Here is our target, an acylphosphatase from Gammaproteobacteria: MVRRREWRVCGRVQGVWFRGATRQQGRRLGVSGVARNRVDGSVQVIAEGSDEALQKLAQWLQVGPEHARVDSVVDIDPPSGETLDDGFYVA

And here is the nanobody we start from: EVQLQASGGGFVQPGGSLRLSCAASGAPLNFFFMGWFRQAPGKEREFVSAIGVFDPDLHYYADSVKGRFTISRDNSKNTVYLQMNSLRAEDTATYYCAWMQNVKRTSSEKYWGQGTQVTVSS

Predicted complex (target, then binder):
């Protein structure tokens, strides 16, 4: 069953290849979604996939790539309803 | 009920190896990692290593142990291991098994097992 989840990732998460690394993880996990920089310095992640794949993505977001410092990962409920294309993208 | 049982400590000479084990029963909600901390006498407890609960290909190490320690997990036994090679005197500590939410930041709650002593001495 396909589910949608959204996270706001806070910390030193822009300028550290966070969005690109998130795309790699989404593609590896078979998750459709987008990772988007926000003006407040956070990264918005919206994703659709199986519960298992989304849980693995949430796990990875707690840490991020090597040079990121993730201070928090906040679930956004209900998630934004924007249309997602197949695959995982950077915006 | 969440319980953690750490074992495998002992005495070893510098350059030697030990393998620590942590058997877990139960799992707390919203905890993404299992791993190890250590505490030497007179020092604060410090992060050693962590492995992902949902995706065990995710593993992390403190800089002081990279290349010498390897964390792994046996899902069939719900057990986490820490292979410690090329041990040094500064690795002497009580090692604690823990559940963790975020291994790079310490603001999350953790569940701790009883520690196991590792002593590296001539």
């Amino acid at each position: 069953m396909v589910r949608r989840r959204e996270w706001r990732v806070c910390g030193r998460v822009q300028g550290v290849w966070f969005r690109g690394a998130t795309r790699q993880q989404g593609r590896r996990l078979g998750v459709s979604g987008v990772a988007r920089n926000r003006v407040d310095g956070s990264v918005q992640v919206i994703a659709e996939g199986s519960d298992e794949a989304l849980q693995k993505l949430a796990q990875w977001l707690q840490v991020g790539p090597e040079h990121a410092r993730v201070d928090s990962v906040v679930d956004i409920d209900p998630p934004s309803g924007e249309t997602l294309d197949d695959g995982f993208y950077v915006a | 009920e969440v319980q953690l049982q750490a074992s495998g400590g002992g005495f070893v000479q510098p350059g030697g190896s030990l393998r620590l084990s942590c058997a877990a029963s139960g799992a707390p909600l919203n905890f993404f990692f299992m791993g190890w901390f250590r505490q030497a006498p007179g020092k604060e407890r410090e992060f050693v290593s962590a492995i992902g609960v949902f995706d065990p290909d995710l593993h992390y190490y403190a800089d002081s142990v990279k290349g010498r320690f390897t964390i792994s997990r046996d899902n069939s036994k719900n057990t986490v291991y820490l292979q410690m090679n090329s041990l040094r005197a500064e690795d002497t500590a009580t090692y604690y098994c823990a559940w963790m939410q975020n291994v790079k930041r310490t603001s999350s709650e953790k569940y701790w097992g009883q520690g196991t002593q590792v002593t590296v001495s001539s």

The site is mostly helical, running from the target's Q55 to V63, with R28 on another helix and R69, V70 and D71 on a strand. The binder's CDR1 lays F32 and F33 against the main helix, CDR2 hydrogen-bonds through its backbone to the target's Q59, and CDR3 reaches across to the strand. Numbering is sequential along each chain, with no antibody scheme. All the structures and binding outcomes here come from computation, and none has been measured.

We begin with R105->S, in CDR3, where the arginine forms a salt bridge with the target's D71. Once serine is introduced, the nanobody becomes a weaker binder in the prediction. S105 makes no lasting contact, presumably because it lacks both the reach and the charge to pair with the aspartate.

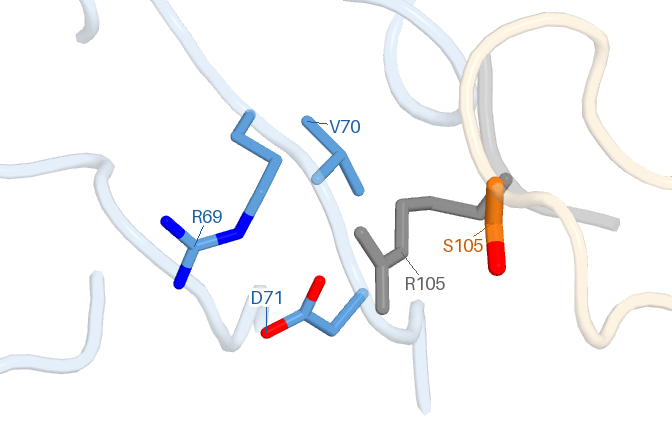
R105->S beside the target's R69, V70 and D71, with the old side chain in gray, the new one in orange and target residues in blue. The close-ups each come from a single predicted structure, whose polar contacts are dashed; the discussion ignores those that don't recur across predictions.

Now G52->V, in CDR2, where the glycine just grazes the target's Q59. As a variant of the best design so far, this is predicted to be a much weaker binder. No reliable complex emerges. Glycine has no side chain, and a branched one may crowd the spot where the loop meets Q59.

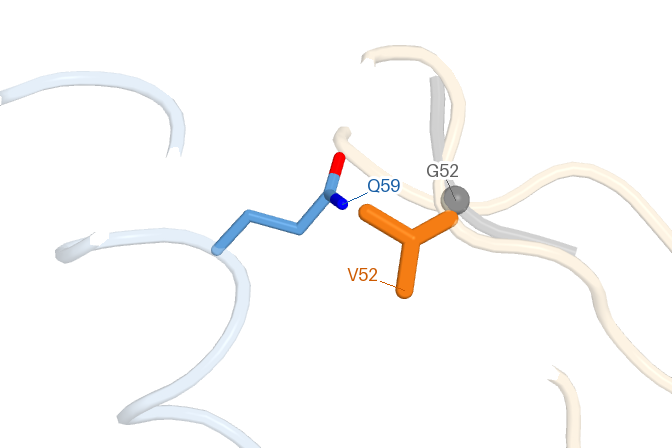
G52->V laid onto the earlier design's pose, with the target's Q59.

Take F32->L + R105->I. The CDR1 phenylalanine rests on the target's A58, Q59 and Q62, and the arginine pairs with its D71. If the binder is given both substitutions, it is expected to bind far worse. Its placement becomes uncertain. A flat ring and a charge disappear together, so we can't apportion the damage.

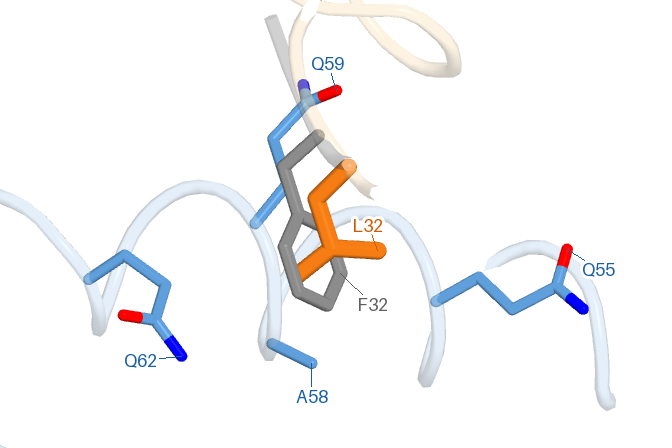
F32->L with the target's Q55, A58, Q59 and Q62.

Next is G52->S, at the glycine that brushes the target's Q59. The model's output is severely impaired binding, with no dependable pose. Serine is small and polar, so the trouble here probably goes beyond valine's greasiness: there may be almost no room.

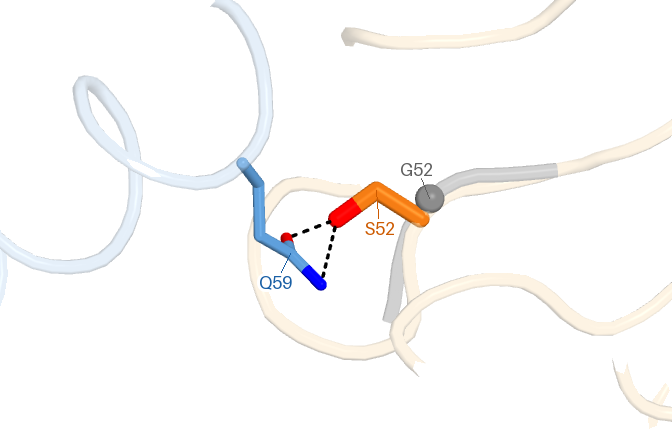
G52->S with the target's Q59.

With N30->S we change a CDR1 residue that has no regular partner on the target. Versus the best design so far, the mutant is predicted to bind about equally well. Serine finds no partner either, which likely explains the indifference. We keep the asparagine.

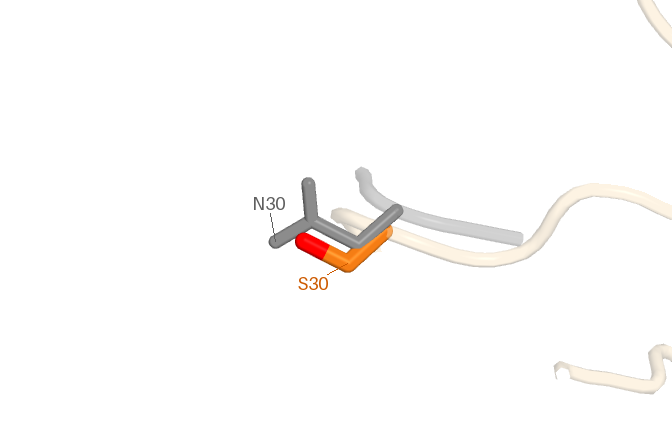
N30->S, with no target residue near enough to draw.

Consider F54->Y + D55->E, in CDR2. The phenylalanine lies against the target's Q55 and Q59, while the aspartate pairs with its R28 and touches K56. Both hydrogen-bond to Q59 through their backbones. With the two introduced, predicted binding is neither appreciably tighter nor weaker. Y54 adds a hydrogen bond to the target's Q55 and contact with K56, and E55 does what the aspartate did. The extra contacts bring no evident gain, and the starting design stays.

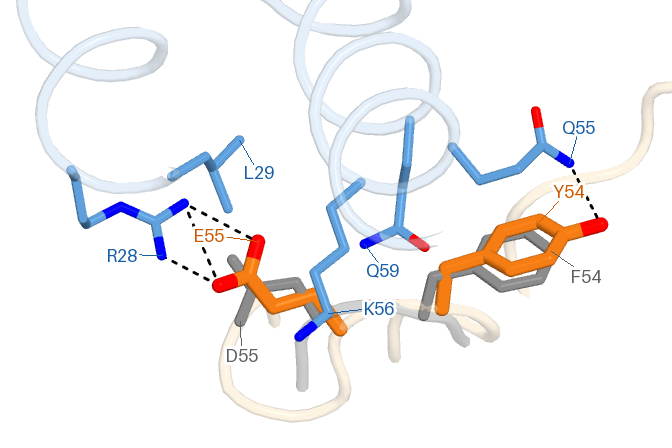
F54->Y + D55->E with the target's R28, L29, Q55, K56 and Q59.

Then comes F33->M + V53->A. The ring covers the target's Q59, Q62 and V63, and the valine's backbone bonds to Q59. This variant is expected to be a far weaker binder, and the model can't settle on how it docks. Flexible methionine may be a poor stand-in for a rigid ring, or the smaller alanine may loosen CDR2.

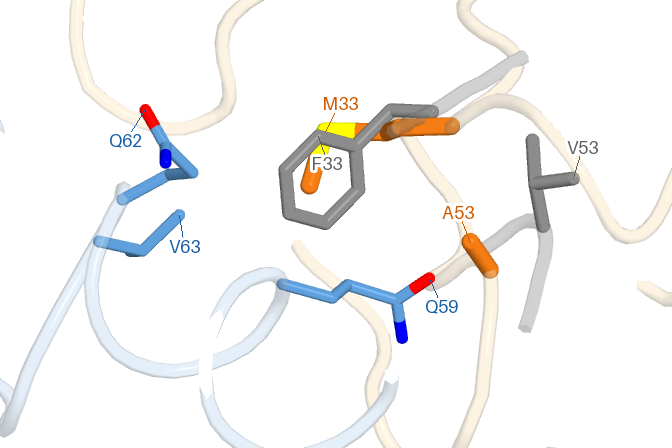
F33->M + V53->A laid onto the earlier design's pose, with the target's Q59, Q62 and V63.

Let's look at D55->E + V103->P. The aspartate meets the target's R28, K56 and Q59, and the CDR3 valine sits on its V63. Given this pair, the binder is predicted to bind better, and we carry both forward. The contact partners at both positions are unchanged, so they don't explain the gain. Proline might stiffen CDR3, and glutamate might reach R28 more comfortably, but neither has been tried alone.

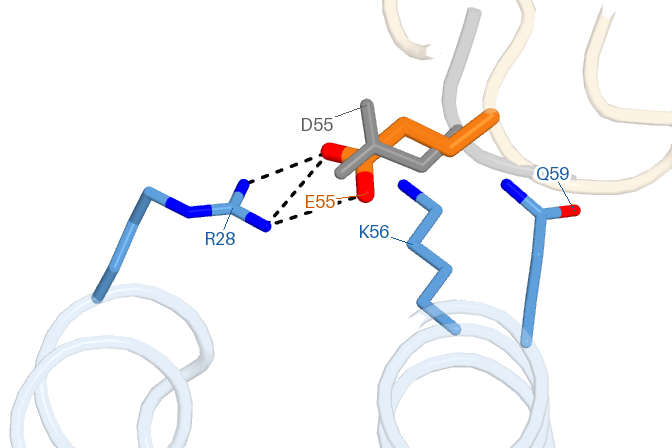
D55->E with the target's R28, K56 and Q59.

On that background we try F32->I, replacing the ring that spans the target's A58, Q59 and Q62. The model reports heavily impaired binding and offers no trustworthy arrangement of the two proteins. Isoleucine is hydrophobic too, so shape seems to matter: a branched chain can't offer the helix a flat face.

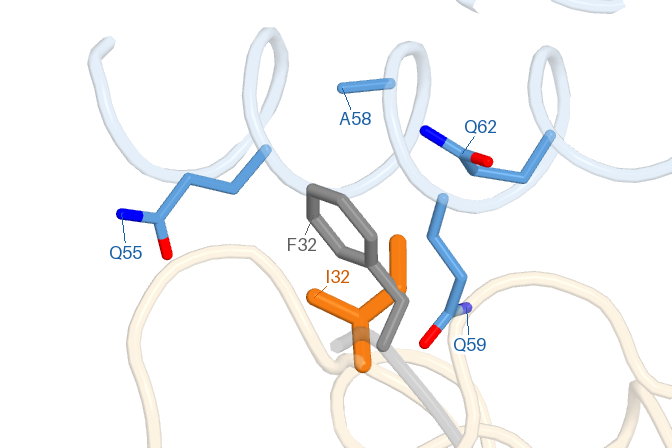
F32->I with the target's Q55, A58, Q59 and Q62.

F32->N + E55->S changes that same ring along with the glutamate that pairs with the target's R28. Against the best design so far, the mutant binds far worse in the prediction, and its position is unresolved. Losing either the aromatic surface or the negative charge could be responsible.

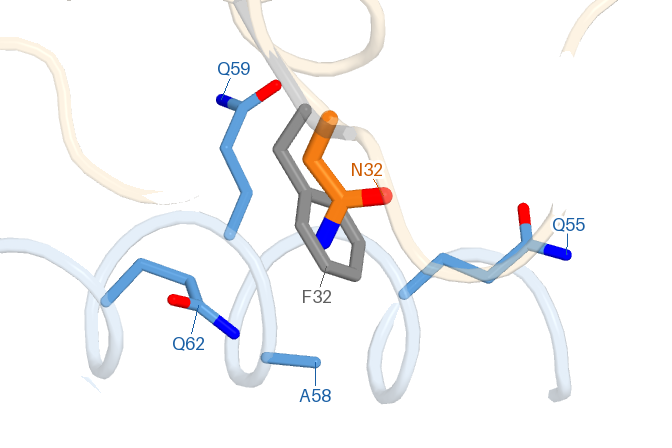
F32->N with the target's Q55, A58, Q59 and Q62.

Now G52->K, where the glycine sits at the very edge of contact with the target's Q59. Once lysine goes in, the computed binding becomes much weaker, and no convincing complex forms. A long, charged side chain is presumably hard to fit into such close quarters.

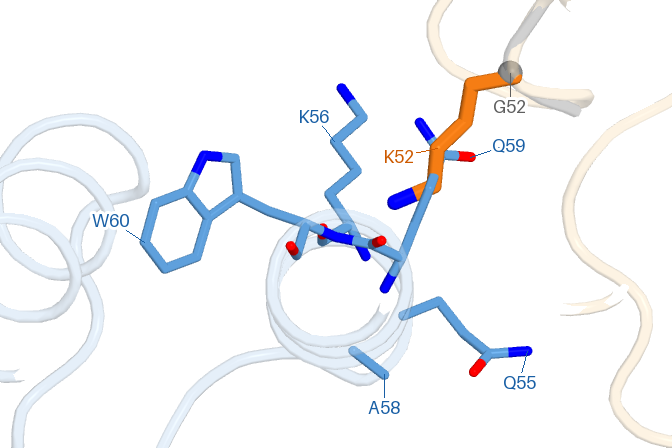
G52->K laid onto the earlier design's pose, with the target's Q55, K56, A58, Q59 and W60.

We turn to F33->L, whose ring in the current design rests on the target's Q59 and V63. As a variant of that design, it is predicted to be a far weaker binder. The model can't place it reliably. This substitution stands alone, and it suggests that position 33 needs the breadth of a ring as well as hydrophobicity.

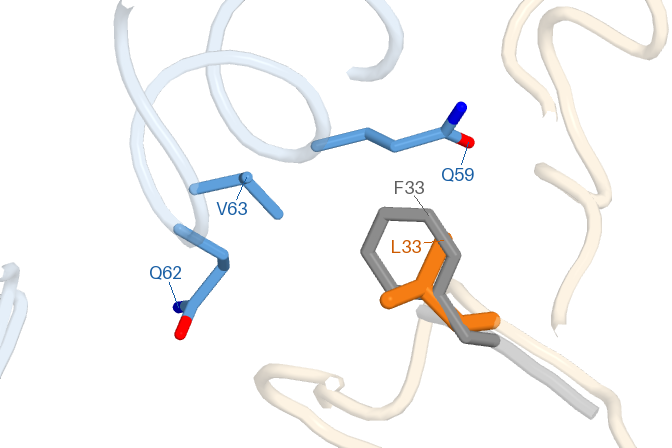
F33->L with the target's Q59, Q62 and V63.

What about F32->S, at the ring lying across the target's A58, Q59 and Q62? With serine there, the binder is expected to bind worse. S32 still touches Q59 but loses the other two, and that lost coverage is a plausible cause. The contacts don't tell us why serine costs less than isoleucine.

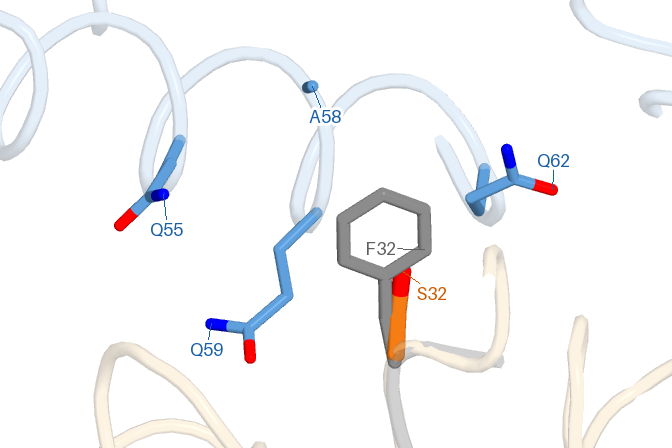
F32->S with the target's Q55, A58, Q59 and Q62.

G52->A adds a single methyl group to the glycine skimming the target's Q59. The model's verdict is impaired binding, though less severely than with the larger residues. A52 presses on Q59, and the binder's N30 picks up a hydrogen bond to the target's D75, but E55 loses its backbone bond to Q59. Even a methyl, it seems, nudges CDR2 out of position.

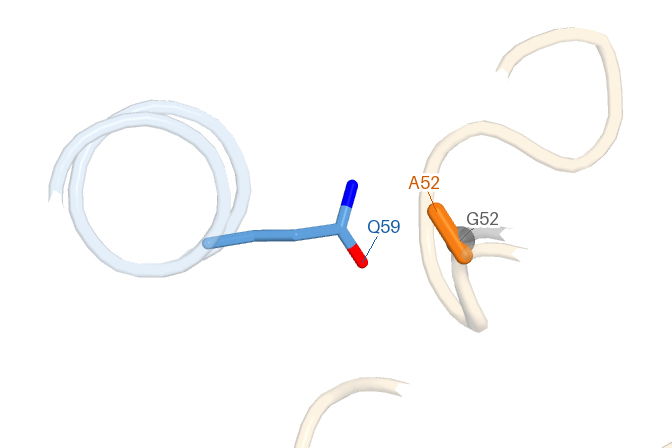
G52->A with the target's Q59.

Next, F54->T + R105->H. The phenylalanine now lies along the target's Q55, K56 and Q59, and the arginine leans on its D71. Versus the best design so far, predicted binding is far worse. Yet T54 keeps those partners and adds a hydrogen bond to Q59, while H105 touches the target's R69 and hydrogen-bonds to D71. The contacts don't account for the drop. Perhaps threonine buries less surface, or the mostly neutral histidine suits an aspartate less well.

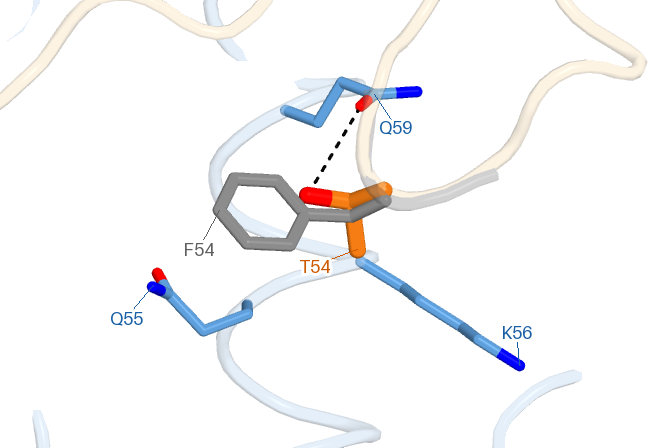
F54->T with the target's Q55, K56 and Q59.

In CDR3 we try N102->I. The asparagine hydrogen-bonds to the target's backbone at Q62 and V70 and touches V63. Once isoleucine is introduced, the nanobody is expected to become a much weaker binder, with no well-defined pose. The amide ties the target's helix and strand to CDR3, and a hydrocarbon side chain would likely leave those backbone groups without a partner.

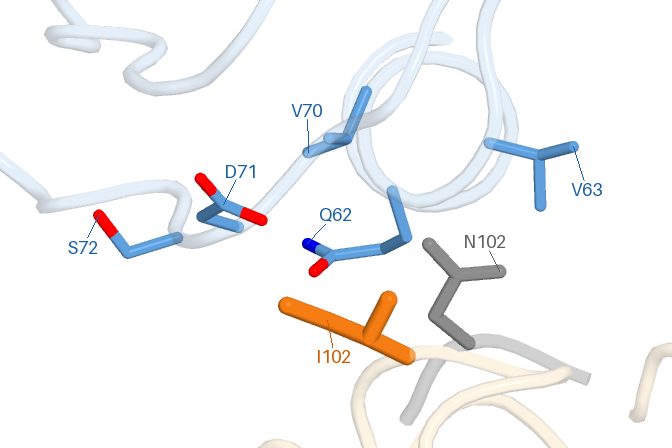
N102->I with the target's Q62, V63, V70, D71 and S72.

Take F32->Y + F54->Y. The first ring contacts the target's A58, Q59 and Q62, and the second its Q55, K56 and Q59. This variant is a stronger binder in the prediction, and it becomes the best design so far. Y32 keeps all its partners. Y54 stays on Q55 and K56 and keeps its backbone bond to Q59, though it no longer packs against that residue. Tyrosine preserves the ring and adds a hydroxyl, which may suit this glutamine-rich surface, but the contacts give no clear explanation and we can't credit either substitution alone.

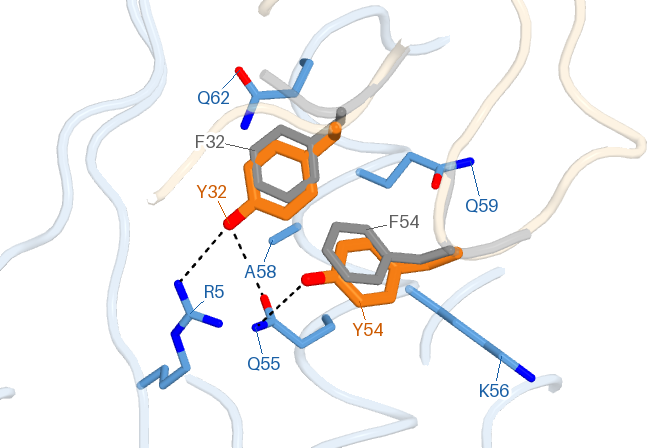
F32->Y + F54->Y with the target's R5, Q55, K56, A58, Q59 and Q62.

Now L58->M, in CDR2, where the leucine makes only glancing contact with the target's Q59 and W60. If the binder is given methionine, it is predicted to bind far better, so we keep it. M58 settles against Q59 and W60 and also reaches the target's V63. Its longer, unbranched chain probably fills hydrophobic space that leucine left open.

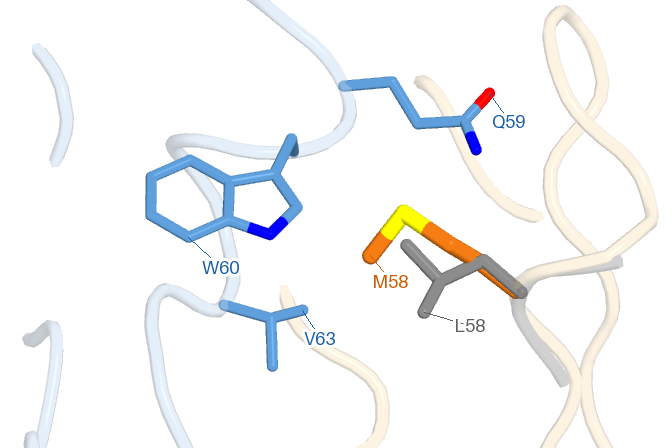
L58->M with the target's Q59, W60 and V63.

Consider G52->D + Y54->H. The glycine grazes the target's Q59. The tyrosine here hydrogen-bonds to its Q55, lies against Q55 and K56, and bonds to Q59 through the backbone. The model returns greatly impaired binding and no credible docking. Aspartate at 52 could be enough, given how other side chains fare there, so we learn little about the histidine.

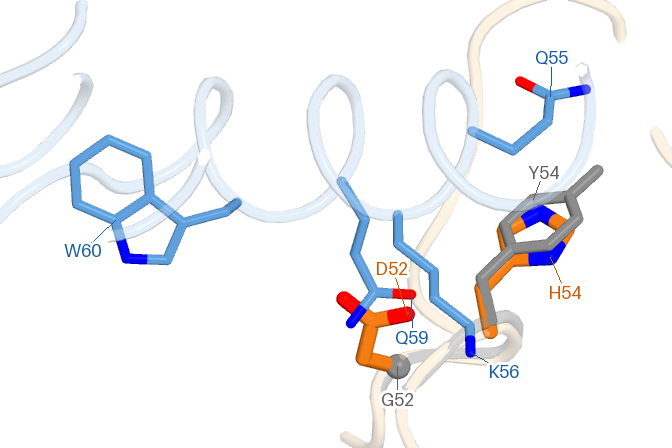
G52->D + Y54->H laid onto the earlier design's pose, with the target's Q55, K56, Q59 and W60.

The best design overall carries F32->Y + F54->Y + D55->E + L58->M + V103->P. It is predicted to bind far better than the starting nanobody, with a confidently modelled interface in which both new tyrosines hydrogen-bond to the target's Q55.

Here is its sequence: EVQLQASGGGFVQPGGSLRLSCAASGAPLNFYFMGWFRQAPGKEREFVSAIGVYEPDMHYYADSVKGRFTISRDNSKNTVYLQMNSLRAEDTATYYCAWMQNPKRTSSEKYWGQGTQVTVSS

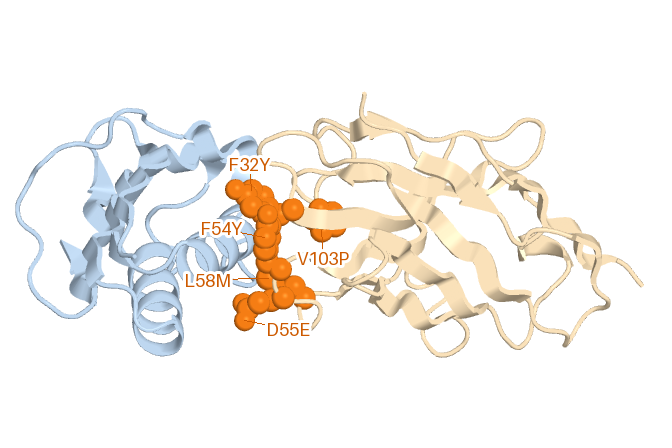
The whole final complex, with the target in pale blue, the binder in pale orange and side chains that differ from the start as orange spheres.

So what does this target want? The predictions favor a binder built closely around the target's Q59. That means glycine at binder position 52, leaving the backbone of residues 53 to 55 free to hydrogen-bond to that glutamine. They favor aromatic rings along the helix, with tyrosine at 32 and 54 and phenylalanine at 33. Methionine at 58, reaching the target's W60 and V63, gives the clearest gain from a single substitution, and the binder's Y60, P103 and K104 also cover V63.

Around that core, the favored design has an acidic residue at 55 facing the target's R28, asparagine at 102 to bond with the target's backbone, and arginine at 105 for its D71, even though the target's like-charged R69 is close by. The predictions argue against any side chain at 52, non-aromatic residues at 32 or 33, a hydrophobic replacement at 102, and stripping the charge from 105.